The surface covered by this nanobody lay on the C-terminal domain of a Dorea beta-galactosidase. It consisted of an exposed strand and neighbouring loops, which together formed a hydrophobic patch bordered by glutamates.

Target sequence: MVSPQHGHFYAYERTLGNEKLVVACNFTNKEVPCELFEENKGEELITNYKNHVGGILQPYETRVILYK

Starting nanobody: QVQLQESGGGLVQPGGSLRLSCAASGLTDSIGTYGWFRQAPGKEREFVAMIITGGTITDYADSVKGRFTISRDNGKNTVYLQMDSLKPEDTAVYYCAASNRILFRRPKESRFDSWGQGTQVTVSS

The predicted pose of the binder on its target:
Amino acid sequence: MVSPQHGHFYAYERTLGNEKLVVACNFTNKEVPCELFEENKGEELITNYKNHVGGILQPYETRVILYK
Amino acid sequence: QVQLQESGGGLVQPGGSLRLSCAASGLTDSIGTYGWFRQAPGKEREFVAMIITGGTITDYADSVKGRFTISRDNGKNTVYLQMDSLKPEDTAVYYCAASNRILFRRPKESRFDSWGQGTQVTVSS
Repeated sequence: MVSPQHGHFYAYERTLGNEKLVVACNFTNKEVPCELFEENKGEELITNYKNHVGGILQPYETRVILYK
Repeated sequence: QVQLQESGGGLVQPGGSLRLSCAASGLTDSIGTYGWFRQAPGKEREFVAMIITGGTITDYADSVKGRFTISRDNGKNTVYLQMDSLKPEDTAVYYCAASNRILFRRPKESRFDSWGQGTQVTVSS
């Protein structure tokens, strides 16, 4: 089975001036270890989970965080 | 378990180019990050480049930025390091590494669980 970016997840970063946008999406029904986010920092612009678990992306979790 | 095998090293003149390949096998669906490291004689192994297996995130050591490009073959478990404008100081054994984590920046070698045996790159006239 082929998904966008071949299966597990999609991760993207963009820097514009002093701001950095970090995006990660877990496309699986498993936890994916992920160190892209600094916990307790930045503004969460998009999320589909009420509670996050540091160091992972939960099944099908999407996080979009803006760091200033 | 993940096994990594590098290839593509060799002797090249300053200013030349080489393309290294790293073939991954085993439990490759679990890989979140590939990296390239290098070790010159008498020096510690140093970070060269990394690529996250999903999306477009890459990073490079300052000494190689603009000259080296890391990439992946989407249809295969192969990672490449295109090395252009090679200099004598690029002479080293180059190692491919993999981690099951999505690592973001200049990760230390301790963050990688699997390593290849290395391939020698020599830049000399």

Residues are numbered sequentially along each chain, without an antibody numbering scheme. All structures and binding effects here are predictions rather than measurements, and they may be mistaken.

In the starting nanobody, Gly54 and Thr56 of CDR2 formed backbone hydrogen bonds with target Ala11, while Ile52 and Ile57 rested on the strand and on target Leu36. In CDR3, Ile102 occupied the hydrophobic patch, and Arg105 and Arg111 formed salt bridges with target Glu13 and Glu35, respectively. Each trial changed the best nanobody so far, called the template, and was compared with it. Only improvements were carried forward.

## Trial 1: Arg101

Changing Arg101 to Leu in CDR3 was predicted to be deleterious. The arginine had rested against target Pro33, but the variant could not be placed reliably on the target, so what the leucine did there was unclear.

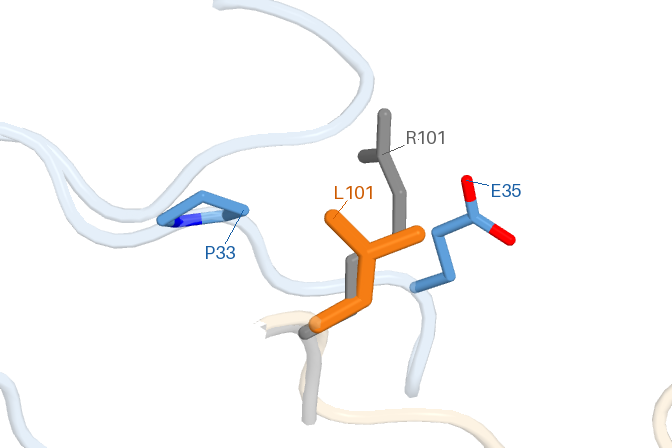
Arg101 to Leu, with the old side chain in gray, the new one in orange, and target Pro33 and Glu35 in blue. Throughout, dashed lines are the polar contacts of just the one model drawn; only those that persist from model to model count as bonds in the text.

## Trial 2: Phe104

With Phe104 changed to Leu in CDR3, predicted binding was essentially unchanged. Leucine kept the ring's contact with target Leu36 and added one with Glu35, while binder Arg105 no longer sat near the like charge of target Lys20. An aromatic ring therefore seemed dispensable here.

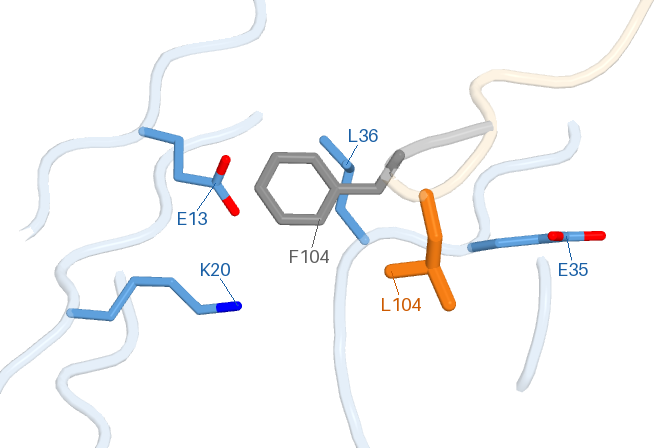
Phe104 to Leu, with target Glu13, Lys20, Glu35 and Leu36.

## Trial 3: Ile31

Ile31 to Val, in CDR1, was predicted to be neutral. Both side chains only grazed target Phe9, so removing a methyl group probably cost little packing.

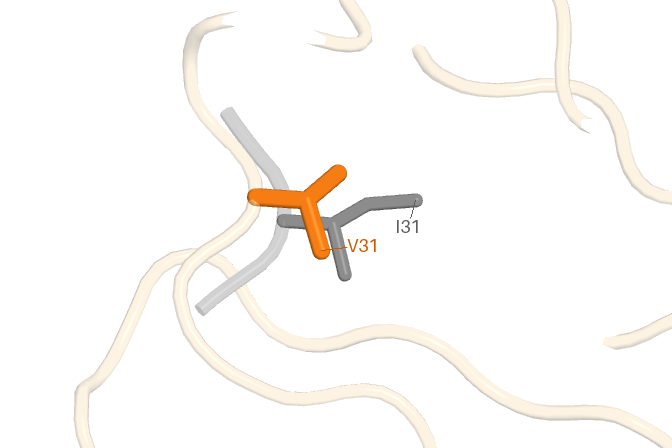
Ile31 to Val, with no target residue near enough to be drawn.

## Trial 4: Gly54 and Gly55

Gly54 to Ala and Gly55 to Tyr, both in CDR2, were together expected to reduce affinity. Gly54 had hydrogen-bonded to the backbone of target Ala11, and Gly55 had lightly touched target Tyr10 and Ala11. The variant had no dependable binding pose. Glycine permits tight turns and close backbone approach, either of which added side chains might have hindered.

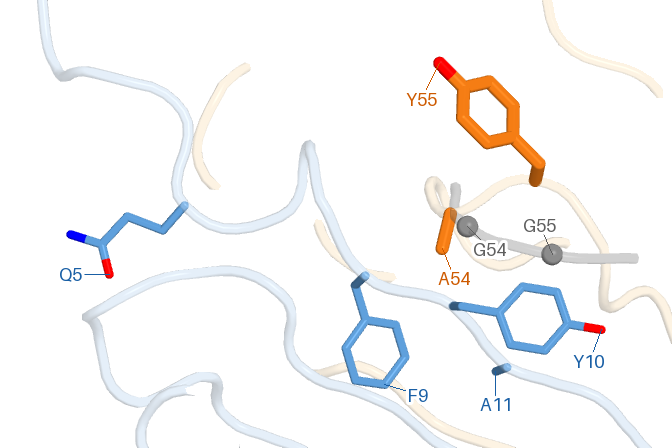
Gly54 to Ala and Gly55 to Tyr, with target Gln5, Phe9, Tyr10 and Ala11.

## Trial 5: Asp29 and Leu103

The predicted effect of Asp29 to Ala in CDR1 with Leu103 to Arg in CDR3 was negative. Both original residues were peripheral, Asp29 brushing target His8 and Leu103 brushing target Glu35 and Leu36. An arginine near a glutamate might look attractive, but the modelled complex was too uncertain to show a salt bridge or explain the loss.

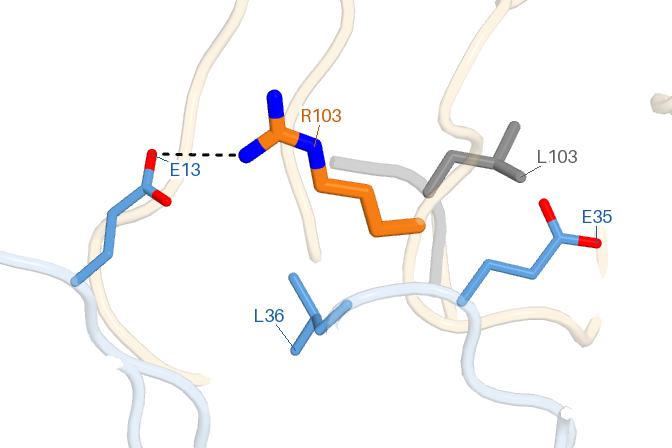
Leu103 to Arg, with target Glu13, Glu35 and Leu36.

## Trial 6: Asn100

Changing Asn100 to Leu in CDR3 left predicted binding about the same. Either residue made only marginal contact with target Pro33, so the more hydrophobic side chain apparently found little surface to bury.

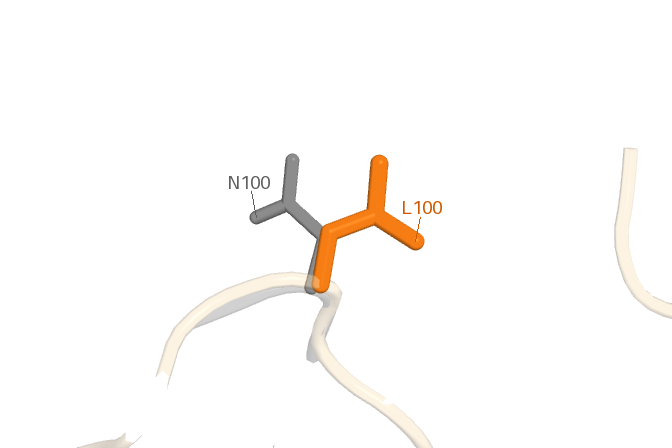
Asn100 to Leu, with no target residue within drawing range.

## Trial 7: Phe104

Phe104 to Asn was expected to enhance affinity greatly, and the variant became the template. Whereas phenylalanine had packed against target Leu36, asparagine only skimmed Glu35 and Leu36. Binder Arg105 gained packing against target Glu13 and was no longer close to target Lys20.

That charge separation had also occurred with Leu104, without benefit, so it was unlikely to be the whole explanation. A small polar residue may have let CDR3 settle better than either hydrophobic one, although the contacts did not account for the size of the gain.

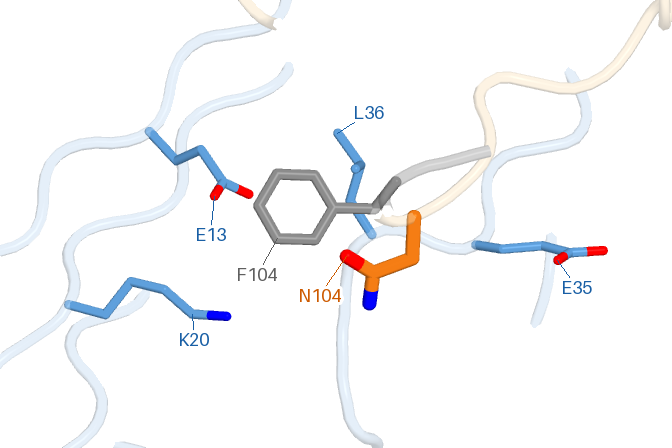
Phe104 to Asn, with target Glu13, Lys20, Glu35 and Leu36.

## Trial 8: Ser30, Thr56 and Arg105

This trial combined Ser30 to Arg in CDR1, Thr56 to Pro in CDR2 and Arg105 to His in CDR3. Predicted binding was improved, and all three entered the template.

Proline, which has no backbone NH, gave up threonine's hydrogen bond to target Ala11 but lay against target Tyr10 and Tyr12. His105 stayed packed against target Glu13, with a hydrogen bond replacing the salt bridge. Arg30 approached the like charge of target Lys30, where serine had made no lasting contact. Elsewhere, binder Ile52 took over from Ile57 against target Leu36, and binder Leu103 lost packing with target Glu35. No single change could be credited.

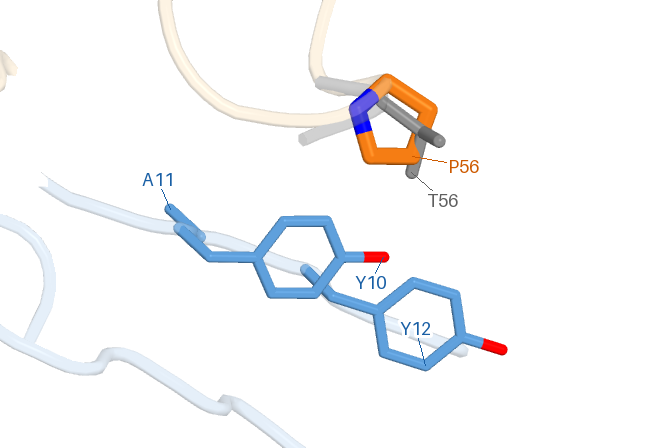
Thr56 to Pro, with target Tyr10, Ala11 and Tyr12.

## Trial 9: Arg30, Ile102 and Leu103

A variant carrying Arg30 to Asn, Ile102 to Phe and Leu103 to His was predicted to bind far worse, and no reliable pose emerged. Arg30 and Leu103 had been peripheral, but Ile102 had nestled among target Phe9, Val32, Cys34 and Leu36, with backbone hydrogen bonds to Pro33 and Glu35. A bulky ring may not have fitted there, though that change was not tested alone.

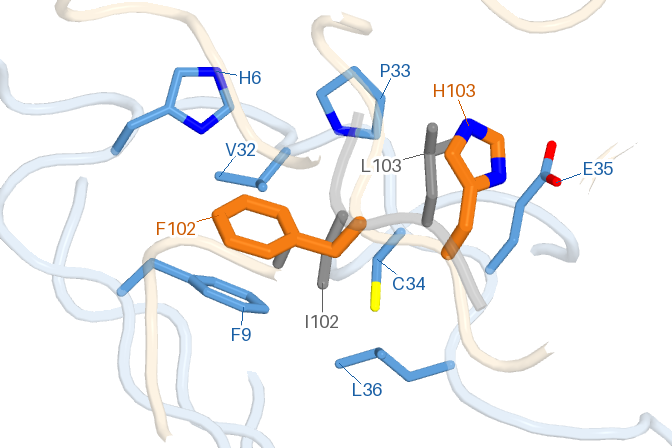
Ile102 to Phe and Leu103 to His, with target residues including Phe9, Val32, Cys34, Glu35 and Leu36.

## Trial 10: Ile52, Gly55 and Asn100

Together, Ile52 to Val, Gly55 to Val and Asn100 to Gln had a strongly negative predicted effect. Ile52 had covered target Phe9 and Leu36, while the other two had hardly touched the target. The new contacts could not be established. Thinner packing at position 52 and crowding at position 55 of CDR2 were both plausible causes.

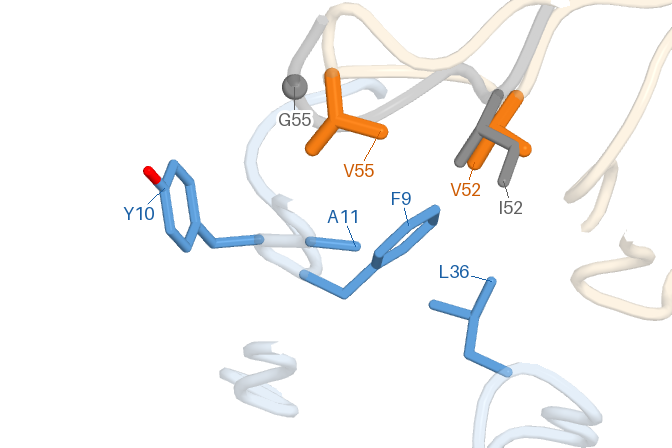
Ile52 to Val and Gly55 to Val, with target Phe9, Tyr10, Ala11 and Leu36.

## Trial 11: Ile57 and Arg111

Ile57 to Leu in CDR2 with Arg111 to His in CDR3 was predicted to be highly deleterious. The shorter, mostly uncharged histidine scarcely reached target Glu35, and the salt bridge disappeared. Leu57 exchanged contact with target Tyr12 for Leu36, which binder Asn104 now also met, and binder Ile52 shifted from target Phe9 and Leu36 to Ala11. Either the lost charge pair or the rearranged packing could have been responsible.

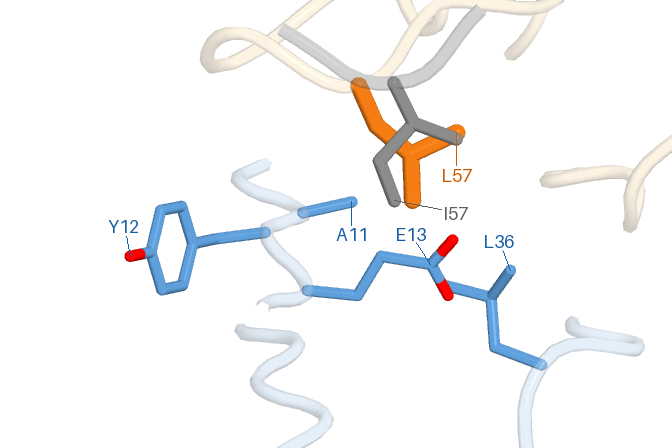
Ile57 to Leu, with target Ala11, Tyr12, Glu13 and Leu36.

## Trial 12: Asn100 and Arg111

Asn100 to Leu with Arg111 to Lys was predicted to be beneficial, and both changes were carried forward. Lysine preserved the salt bridge to target Glu35 and also packed against it, while binder Asn104 gained packing with target Leu36. Position 100 still only brushed target Pro33. Because Leu100 alone had been neutral in trial 6, lysine was the likelier contributor, although that test used an earlier template.

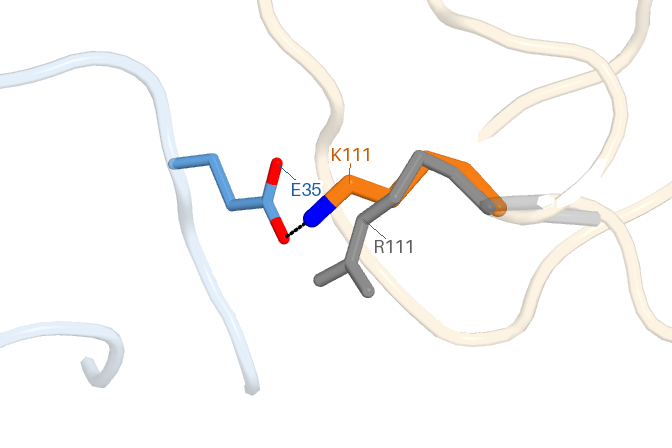
Arg111 to Lys, with target Glu35.

## Trial 13: Ile102

When Ile102 was changed to Met, predicted binding was sharply reduced. Methionine retained the backbone hydrogen bonds and the contacts with target Phe9, Cys34 and Leu36, but lost Val32. Binder Ile52 also came off target Phe9, and binder Asn104 off target Leu36, with new packing at target His8 and Glu35 failing to compensate. The patch seemed to favor isoleucine's branched shape over hydrophobicity alone.

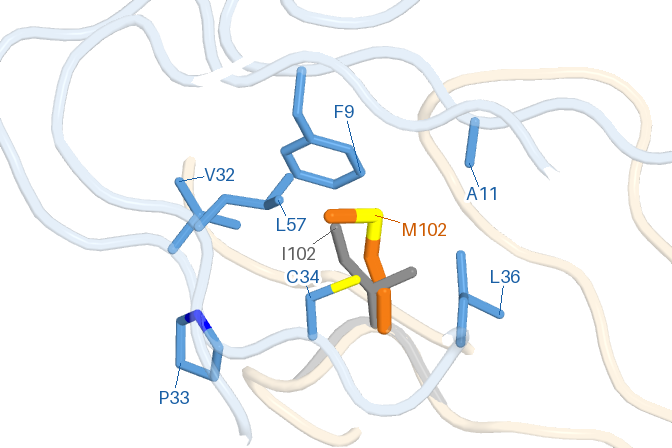
Ile102 to Met, with target residues including Phe9, Val32, Cys34 and Leu36.

## Trial 14: Gly55

Gly55 to Ala was expected to reduce affinity substantially. The added methyl turned a glancing contact with target Ala11 into packing, but binder Gly54 lost its backbone hydrogen bond to that residue, and binder Pro56 left target Tyr10 and Tyr12. Even a small side chain appeared to displace CDR2, consistent with the earlier variants containing Tyr55 or Val55.

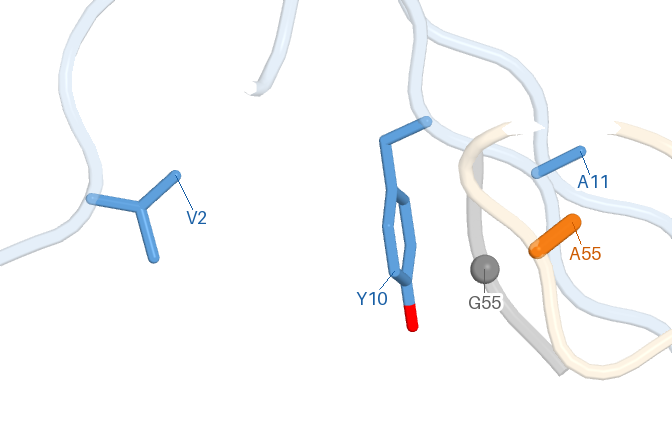
Gly55 to Ala, with target Val2, Tyr10 and Ala11.

## Trial 15: Arg30

With Arg30 changed to Leu, the nanobody was predicted to bind worse. In the current template, Arg30 lay against target His8 and hydrogen-bonded to the backbone of target Glu31, whereas leucine found no stable partner. Binder Ile31 gained packing with target His8, Phe9 and Val32, but binder Asp29, Ile52 and Pro56 each lost an interaction. Arginine's reach and polar tip probably helped position CDR1.

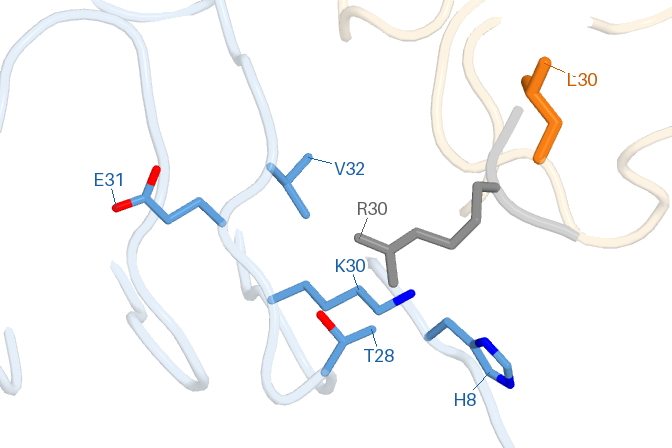
Arg30 to Leu, with target His8, Thr28, Lys30, Glu31 and Val32.

## Trial 16: Arg30, Gly55 and Arg101

For Arg30 to Trp, Gly55 to Glu and Arg101 to Pro, the combined predicted effect was strongly negative. The changes removed the arginine at target His8 and Glu31, the glycine beside the strand, and the arginine that rested on target Pro33 and by now formed a salt bridge with Glu35. Without a trustworthy pose, their contributions could not be separated, though losing Gly55 had already been costly alone.

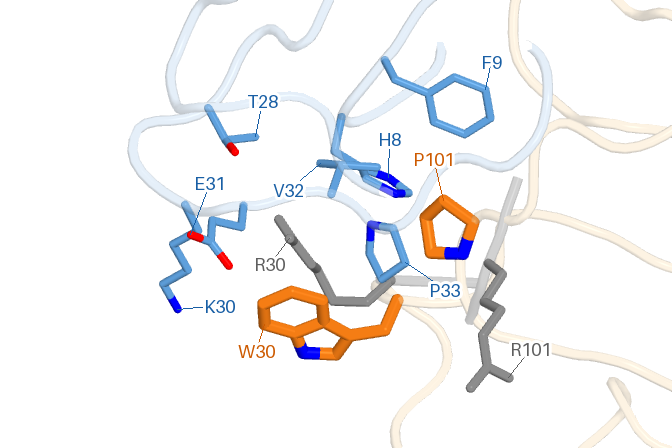
Arg101 to Pro and Arg30 to Trp, laid onto the template's pose, with target residues including His8, Glu31 and Pro33.

## Trial 17: Arg30 and His105

Changing Arg30 to Ser and His105 to Arg restored two starting residues and reduced predicted binding. Serine lost the contacts with target His8 and Glu31. Arg105 regained its salt bridge to target Glu13 but lacked histidine's packing. Binder Asp29 gained packing with target His8, while binder Asn104 left target Leu36. This suggested that at least one of Arg30 and His105 was useful.

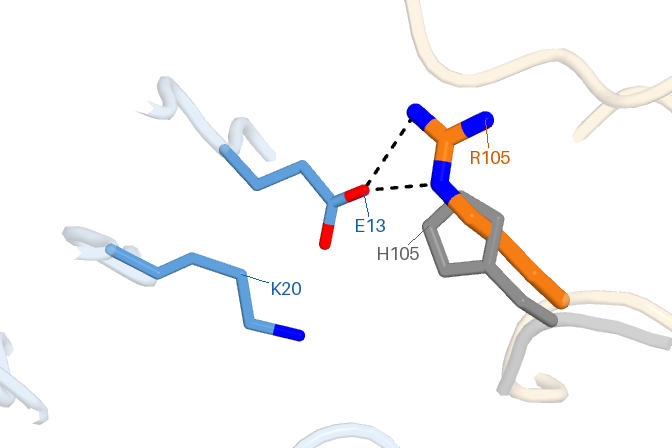
His105 to Arg, with target Glu13 and Lys20.

## Trial 18: Thr53 and Leu103

The variant with Thr53 to Val in CDR2 and Leu103 to Asn in CDR3 was predicted to bind much worse. Before and after, position 53 only grazed target Phe9 and position 103 target Glu35 and Leu36, so direct contacts explained little. Binder Ile52 and Pro56 lost target Phe9 and Tyr10, respectively, and binder Asn104 moved from target Leu36 to Glu35, hinting at altered loop shapes.

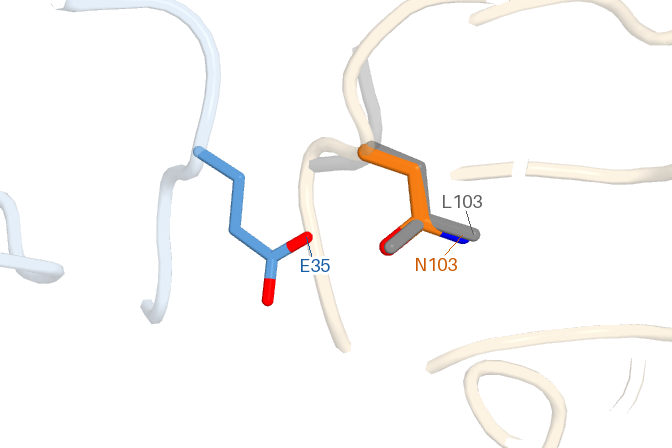
Leu103 to Asn, with target Glu35.

## Trial 19: Asp29

Asp29 to Glu in CDR1 was predicted to be neutral, and the template was retained. Both residues made the same backbone hydrogen bond with target His8, an interaction that apparently did not depend on side-chain length.

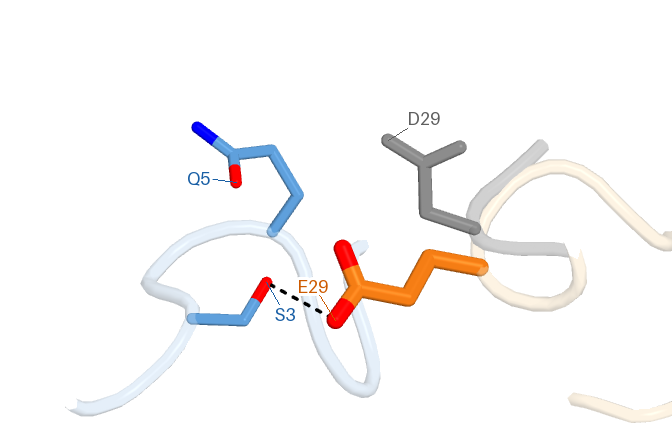
Asp29 to Glu, with target Ser3 and Gln5.

## The resulting design

The best design was the template from trial 12, which was predicted to bind far better than the starting nanobody and had a confidently modelled interface. It carried Ser30 to Arg, Thr56 to Pro, Asn100 to Leu, Phe104 to Asn, Arg105 to His and Arg111 to Lys.

Final nanobody: QVQLQESGGGLVQPGGSLRLSCAASGLTDRIGTYGWFRQAPGKEREFVAMIITGGPITDYADSVKGRFTISRDNGKNTVYLQMDSLKPEDTAVYYCAASLRILNHRPKESKFDSWGQGTQVTVSS

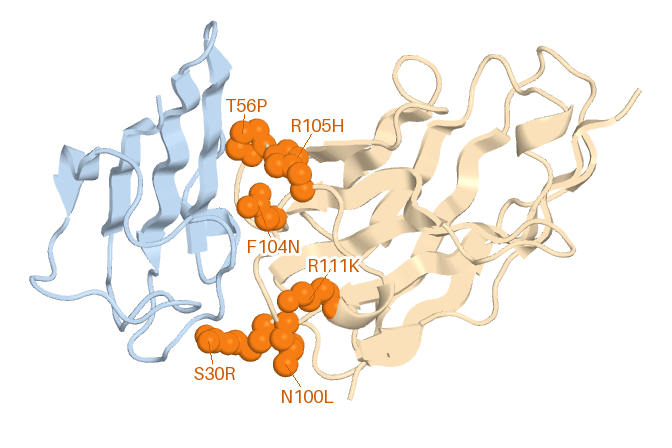
The final complex, with the target in pale blue, the nanobody in pale orange and the changed side chains as orange spheres.

## What the target wants from a binder

The predictions favored a close hydrophobic fit held in place by backbone hydrogen bonds. Binder Ile102 filled the patch around target Phe9, Val32, Cys34 and Leu36. Along the target strand, CDR2 did best with glycines at 54 and 55, flanked by Ile52, Pro56 and Ile57.

Around this core, the predictions favored polar residues. Small, polar Asn104 gave the clearest single gain. Arg30 reached target His8 and Glu31, His105 hydrogen-bonded to target Glu13, and the long, positive Arg101 and Lys111 paired with target Glu35. Support for binder positions 52, 54, 56, 57, 105 and 111 came only from combined changes.

The predictions argued against any side chain at binder position 55, a differently shaped hydrophobic residue at 102, and leucine in place of Arg30 or Arg101. Binder positions 29, 31 and 100 tolerated the single changes tried, but light contact did not guarantee freedom: Gly55 and Leu103 hardly touched the target, yet every variant that replaced either was predicted to bind worse.